# Substitutions in a nanobody against a Roseovarius gene transfer agent protein

A helical proline, flanked by two nearby glutamates, marked the site studied here on a gene transfer agent protein from Roseovarius. The binder was a nanobody. All structures and outcomes below were computed, and none was verified by measurement.

Target (possibly one domain of the protein): MNISDVMARLAAEVPELGGRIDGGRAFVDLIRSKKLPAQSVAAYVFPSGIQGGRPDAASGVFSQMLTHRTSVVIFAQSFDRTGAASLDKIDQFLMRVVRALAGWAPGDEVGVFRFERGQLMSSGAGVLAYQLDFSIDDQLRILS

Starting nanobody: EVQLVESGGGLVQAGGSLRLSCVASGITVRGRIMAWYRQPPGNERDWVATISPGRTGYADSVKGRFTVSRDNAKNTLYLQMNSLEPEDTATYYCWDFYLRIWGQGTLVTVSS

Predicted complex (target, then binder):
Amino acid sequence: MNISDVMARLAAEVPELGGRIDGGRAFVDLIRSKKLPAQSVAAYVFPSGIQGGRPDAASGVFSQMLTHRTSVVIFAQSFDRTGAASLDKIDQFLMRVVRALAGWAPGDEVGVFRFERGQLMSSGAGVLAYQLDFSIDDQLRILS
Amino acid sequence: EVQLVESGGGLVQAGGSLRLSCVASGITVRGRIMAWYRQPPGNERDWVATISPGRTGYADSVKGRFTVSRDNAKNTLYLQMNSLEPEDTATYYCWDFYLRIWGQGTLVTVSS
Repeated sequence: MNISDVMARLAAEVPELGGRIDGGRAFVDLIRSKKLPAQSVAAYVFPSGIQGGRPDAASGVFSQMLTHRTSVVIFAQSFDRTGAASLDKIDQFLMRVVRALAGWAPGDEVGVFRFERGQLMSSGAGVLAYQLDFSIDDQLRILS
Repeated sequence: EVQLVESGGGLVQAGGSLRLSCVASGITVRGRIMAWYRQPPGNERDWVATISPGRTGYADSVKGRFTVSRDNAKNTLYLQMNSLEPEDTATYYCWDFYLRIWGQGTLVTVSS
């Protein structure tokens, strides 16, 4: 699973993100510094988990389905000091991100992303942070 | 070496128009995700517009006034700026998503 492919997909399909798409290290650095993104919208993409399914070795080849989770954290700032108008637009923006990834196949030999969950992570100081979780299945094969 | 060179900036009165150019060398602009940013005096760079295959996006402050486009034959990205306001005064930069590189910028000054 290649995170840079996910970032490129988002940049192409949601041009309003501009170049404000970064990886997990940038996200950790942002949180540790307690800075907010300087711009009205920013996205951070990172792998957030891997889960193994039931293994199968009956064919003489070990195989196991792996479910890879990828998270997209969206920071959105309000231009309105009350925040009301900006909040109404955030749902439409989040759905554009979901539509960019859900059902998308990053490669011929892998499955497609599915949308799992969206959750408000935090709100304060005129900034909303939403986490969107996606999953894709891939096959682990070990030949002996 | 890859370079992005902006041009077309200058002094213009409010209500006027300018067309900025960004000539690329070392890459082709066709099919790339590229953007315009601007840096007002004493401020950070702000996103202005992005072009990707089949899509464009604009900051709310410039929607309806600015248009990003490209000419693949000239290997050039354009920003058409209409109905300019003093708040549009900034150095404008061309940017490539994949390489994360900037041009040198072109100054736009909008007088009232």

Numbering runs sequentially along each chain and follows no antibody scheme. The site comprised a helical stretch of the target, from M7 through P15 and E16, and the following loop, G18 to D22. Each design was made from the best so far, called the working design, and compared with it. Substitutions always refer to the nanobody.

## Design 1: I33V

I33, in CDR1, packed against target A11 and A12. The predicted effect of I33V on binding was strongly negative. No reliable pose emerged, and isoleucine stayed. Valine is one carbon shorter and may have covered the alanines less well in this background.

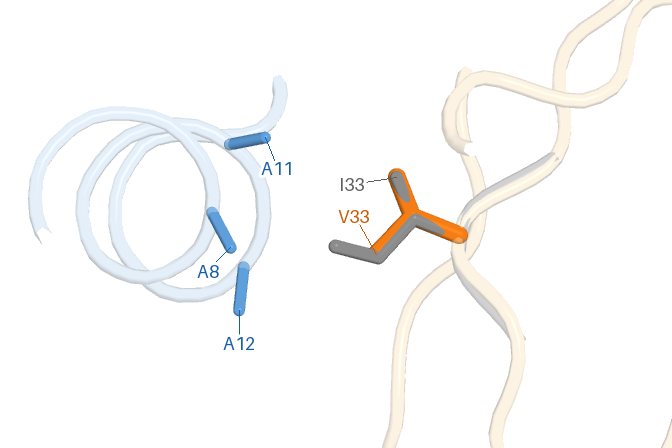
I33V overlaid on the earlier pose near target A8, A11 and A12, with the old side chain gray, the new one orange and target residues blue. The close-ups each come from a single predicted structure, whose polar contacts are dashed; the text counts only contacts that most of the models share.

## Design 2: R55M

R55, in CDR2, lay against target E13 and P15 and formed a salt bridge with E13. R55M made predicted binding weaker, left the pose uncertain and was dropped. Methionine resembles the hydrocarbon stem of arginine, so the missing charge was the likely cause.

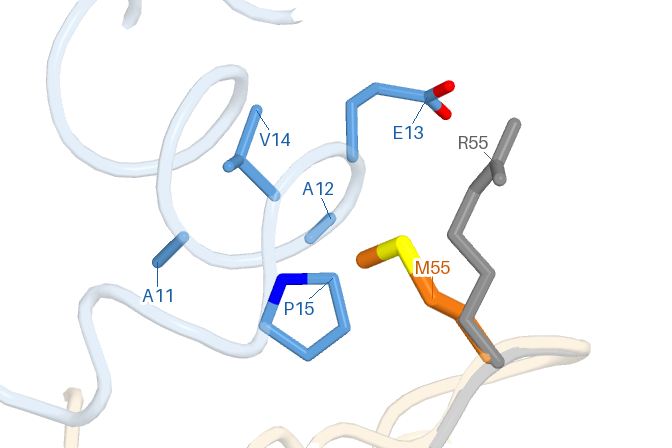
R55M overlaid on the earlier pose near target A12, E13 and P15.

## Design 3: R30S

R30, in CDR1, had no lasting contact with the target. The R30S variant was predicted to bind more strongly and became the working design. Serine made no lasting contact either, so the contacts did not explain the gain.

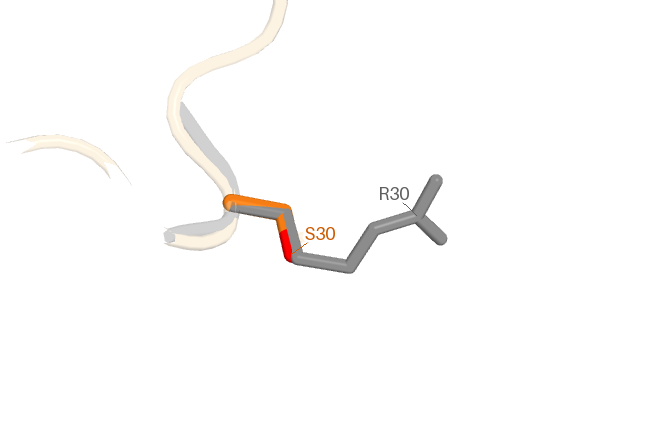
R30S, with no target residue close enough to be drawn.

## Design 4: I33V/G54R

I33 rested on target A11 and A12, while G54, in CDR2, made no consistent contact. The predicted effect of I33V/G54R was positive, and both substitutions joined R30S in the working design.

V33 still packed on both alanines, and R54 gave target E13 a second salt bridge. That charge pair plausibly helped, although G54R was never tested alone. Valine had fared badly in design 1, so its effect evidently depended on the surrounding sequence.

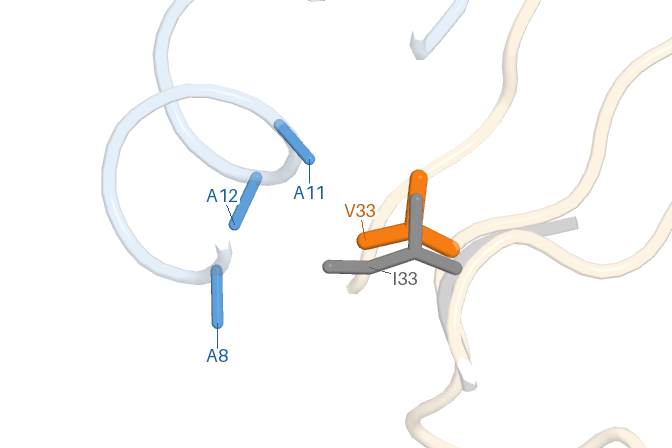
I33V near target A8, A11 and A12.

## Design 5: R55Y/F97L

R55 now hydrogen-bonded to the backbone of target E13, in addition to its salt bridge and packing. F97, in CDR3, covered target M7, A8, A11 and G19. R55Y/F97L made predicted binding much weaker and was discarded. The complex could not be modelled with confidence. Losing a charge or losing an aromatic ring could each have been responsible.

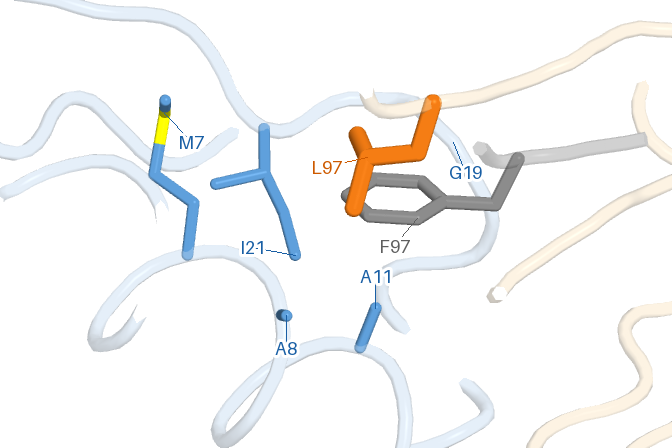
F97L near target M7, A8, A11, G19 and I21.

## Design 6: V33W/G57K

V33 sat against target A11 and A12, and G57, in CDR2, only grazed target P15. The V33W/G57K variant was predicted to bind far more weakly than the working design and was set aside without a credible pose. Both substitutions added bulk and may have crowded the helix, but their effects could not be separated.

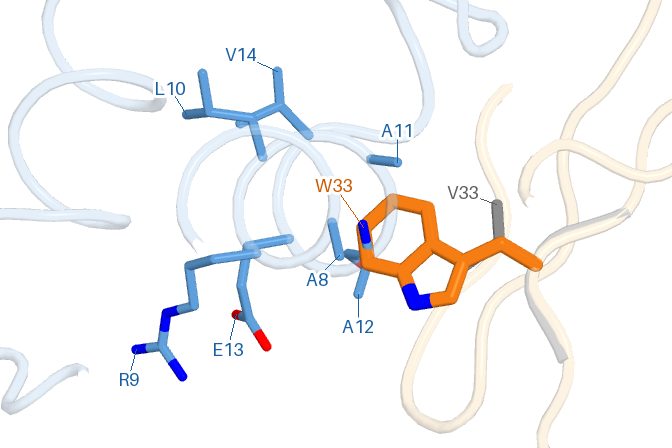
V33W overlaid on the earlier pose near target A8, A11 and A12.

## Design 7: R100I

R100, in CDR3, formed a salt bridge with target D22 and a hydrogen bond to the backbone of target I21. The computed effect of R100I was strongly negative, so arginine remained. No dependable pose was found, probably because a hydrocarbon side chain can supply neither interaction.

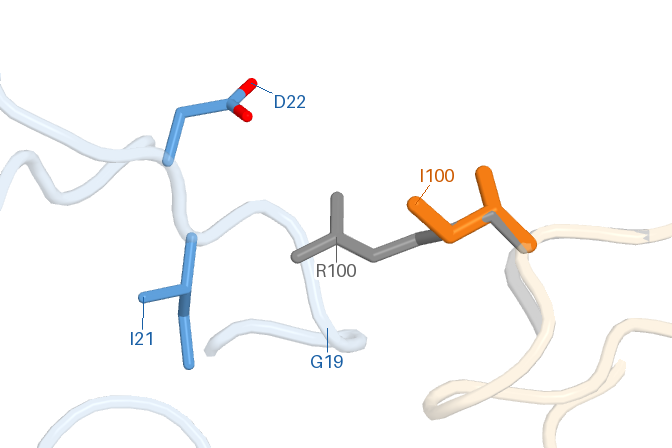
R100I overlaid on the earlier pose near target G19, I21 and D22.

## Design 8: G57V

G57 made only glancing contact with target P15. G57V made predicted binding much weaker, left the binding mode unresolved and was rejected. The contacts offered little explanation. Glycine may have left needed room or allowed a backbone shape unfavorable to other residues.

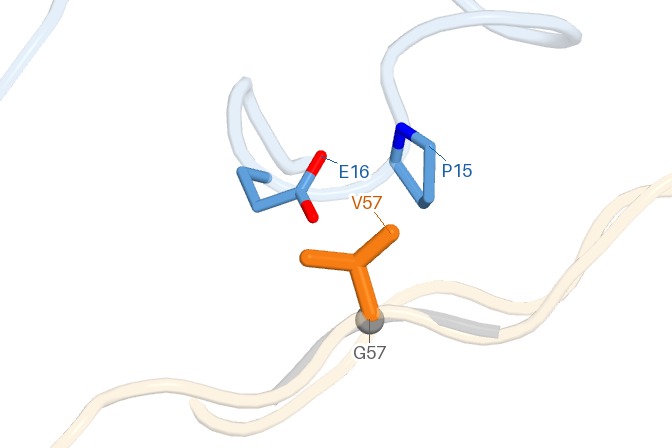
G57V overlaid on the earlier pose near target P15 and E16.

## Design 9: T50G

T50, in CDR2, packed on target P15 and hydrogen-bonded to its backbone. Predicted binding of the T50G variant fell far below that of the working design, and threonine was kept. The pose became unreliable. Removing the side chain presumably cost both a hydroxyl for bonding and a small surface against the proline.

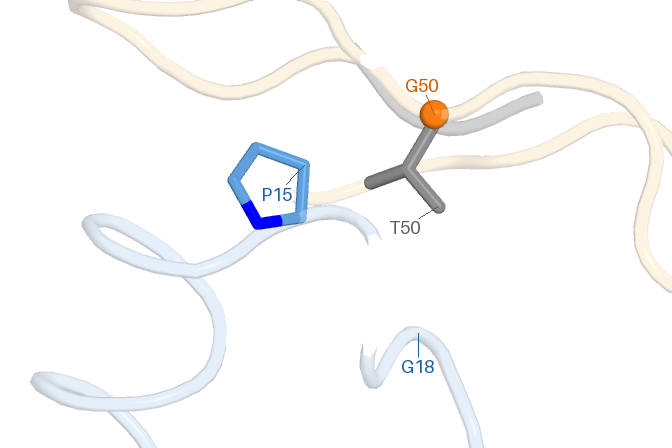
T50G near target P15 and G18.

## Design 10: V33P/R100S

V33 contacted target A11 and A12, while R100 engaged target I21 and D22. The predicted effect of V33P/R100S was strongly negative, and neither substitution was retained. No convincing pose appeared. Serine is short and uncharged, and proline may have distorted the nanobody backbone, so either could have done the damage.

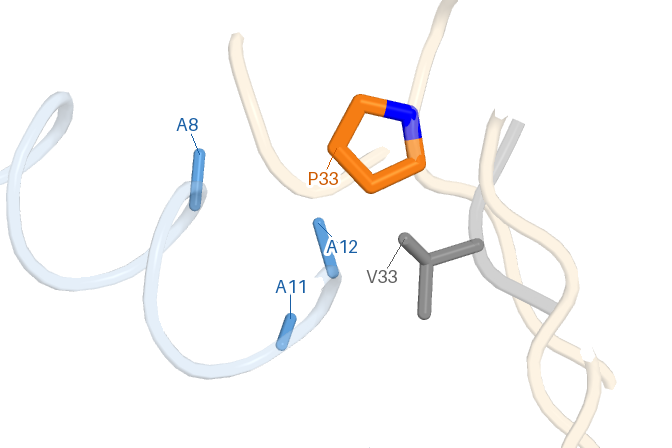
V33P near target A8, A11 and A12.

## Design 11: F97M

F97 spread across target M7, A8, A11 and G19. F97M made computed binding much weaker, gave no trustworthy pose and was dropped. Methionine is also hydrophobic, which suggested that this patch of mostly small residues needed a broad, rigid ring.

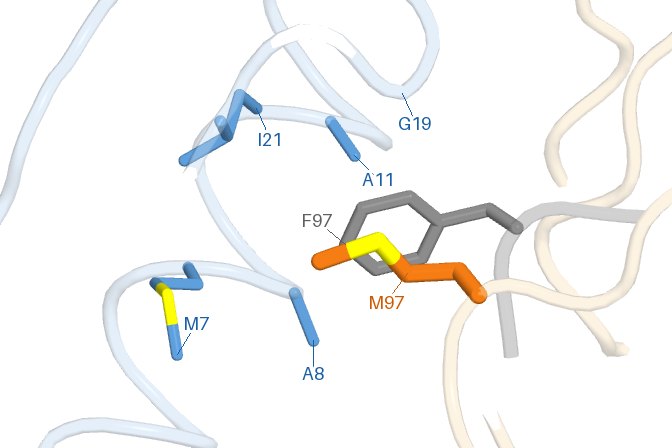
F97M near target M7, A8, A11, G19 and I21.

## Design 12: R100M

R100 bonded to the target loop at I21 and D22. The R100M variant was predicted to bind far more weakly and was not adopted. Its placement was uncertain. Methionine offered more reach than isoleucine, but apparently length could not replace charge and hydrogen-bond donors.

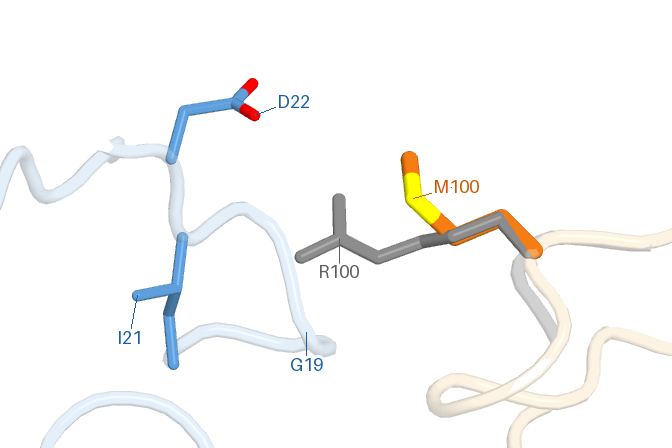
R100M overlaid on the earlier pose near target G19, I21 and D22.

## Design 13: R54N/F97L

R54 paired with target E13, and F97 covered the patch around target M7 and A11. The modelled effect of R54N/F97L was strongly negative, and the pair was discarded with no reliable pose. The result fitted a need for the ring at 97, but the simultaneous loss of a charge prevented a firm assignment.

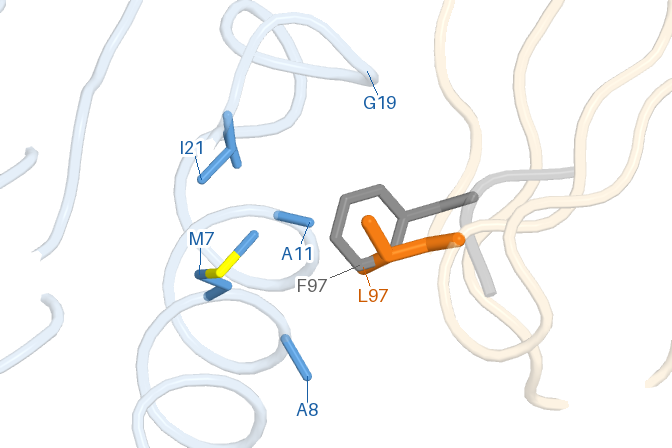
F97L near target M7, A8, A11, G19 and I21.

## Design 14: G57R

G57 lay at the edge of target P15. G57R made predicted binding much weaker, and glycine stayed. No pose could be assigned confidently. Arginine fared badly despite the nearby target glutamates, as valine had, which pointed to limited space or backbone strain.

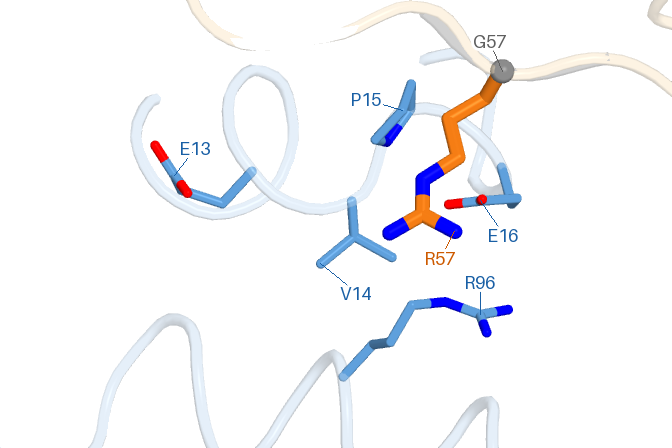
G57R overlaid on the earlier pose near target E13, P15, E16 and R96.

## Design 15: G57V/R100K

G57 brushed target P15, and R100 held target I21 and D22. Predicted binding of the G57V/R100K variant was far weaker than that of the working design, and it was rejected without a settled pose. G57V alone had caused a large loss, so this design could not show whether lysine might replace arginine.

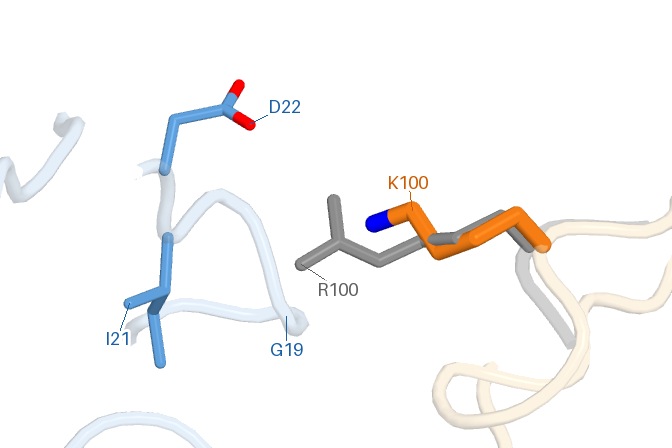
R100K overlaid on the earlier pose near target G19, I21 and D22.

## Design 16: R54N/G57M

R54 formed its salt bridge with target E13, while G57 scarcely reached target P15. The predicted effect of R54N/G57M was strongly negative, and the working design stood. The pose was again doubtful. Asparagine removed a charge, but replacing G57 may have been enough to explain the loss.

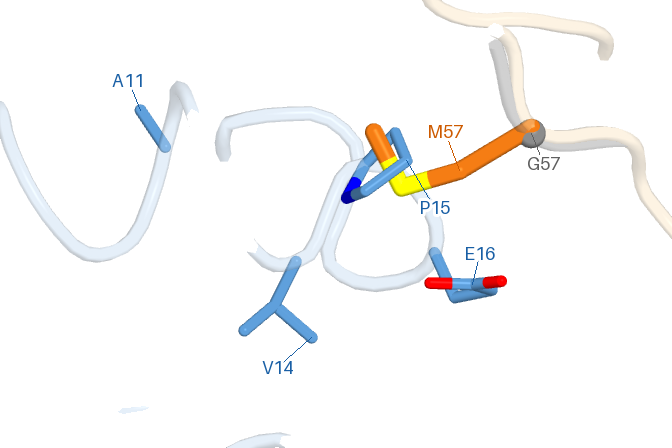
G57M overlaid on the earlier pose near target A11, V14, P15 and E16.

## Design 17: T56Y

T56, in CDR2, had only marginal contact with target P15. T56Y made predicted binding stronger and entered the working design. Tyrosine was just as marginal against the proline, so the contacts left the improvement unexplained.

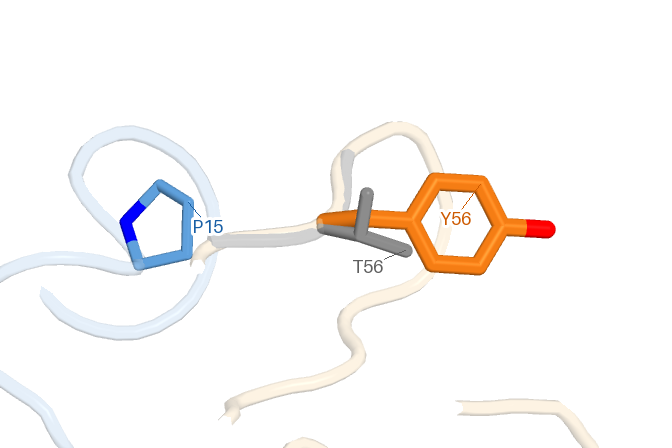
T56Y near target P15.

## Design 18: W95D

W95, in CDR3, packed against target G19. The W95D variant was predicted to bind far more weakly, had no credible pose and was dropped. A target glycine exposes backbone on which a flat ring can lie. Aspartate probably lost that packing while bringing a negative charge to an already acidic site.

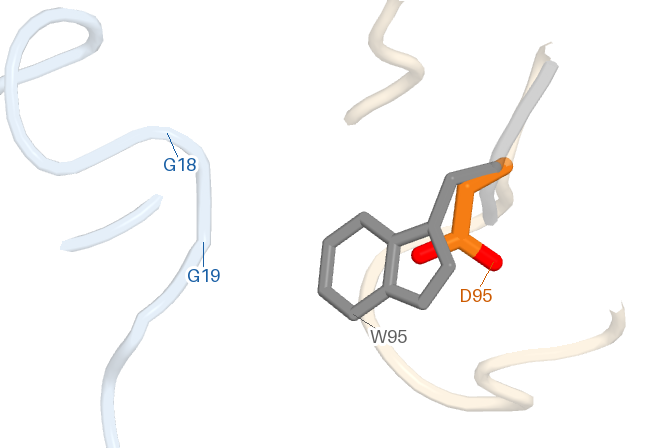
W95D near target G18 and G19.

## The resulting complex

The best design overall carried R30S/I33V/G54R/T56Y. It was predicted to bind far better than the starting nanobody, although confidence in its interface was only moderate.

Final nanobody: EVQLVESGGGLVQAGGSLRLSCVASGITVSGRVMAWYRQPPGNERDWVATISPRRYGYADSVKGRFTVSRDNAKNTLYLQMNSLEPEDTATYYCWDFYLRIWGQGTLVTVSS

Three untested framework residues also made contacts in this model. Y37 hydrogen-bonded to the backbone of target G18, W47 packed on target P15, E16, G18 and R20, and D60 formed a salt bridge with target K89.

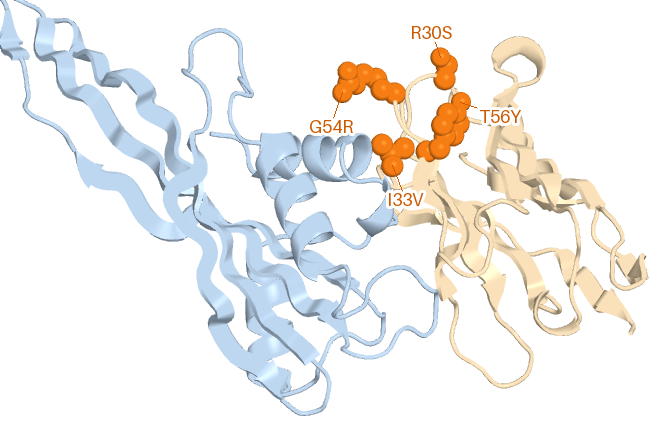
The final complex, with the target pale blue, the nanobody pale orange and side chains that differ from the start as orange spheres.

## What the predictions favored

The predictions favored arginines facing the target's acidic residues: R54 and R55 at E13, and R100 at D22 and the I21 backbone. The evidence was direct for 55 and 100, whereas 54 only ever changed alongside another position.

They also favored aromatic rings over the target's small and nonpolar residues, with F97 on M7, A11, G19 and I21, and W95 on G19. Small hydroxyl-bearing residues met the helix, T50 bonding to the backbone of target P15 and the untested S52 to that of A12. Position 33 suited a compact, branched hydrophobe against target A11 and A12, with valine acceptable only in combination. S30 and Y56 were preferred for reasons the contacts did not reveal.

The models argued against removing the charge at 55 or 100, replacing the rings at 95 or 97, stripping the side chain from 50, or adding one at 57, where even a lightly contacting glycine outperformed every replacement tried.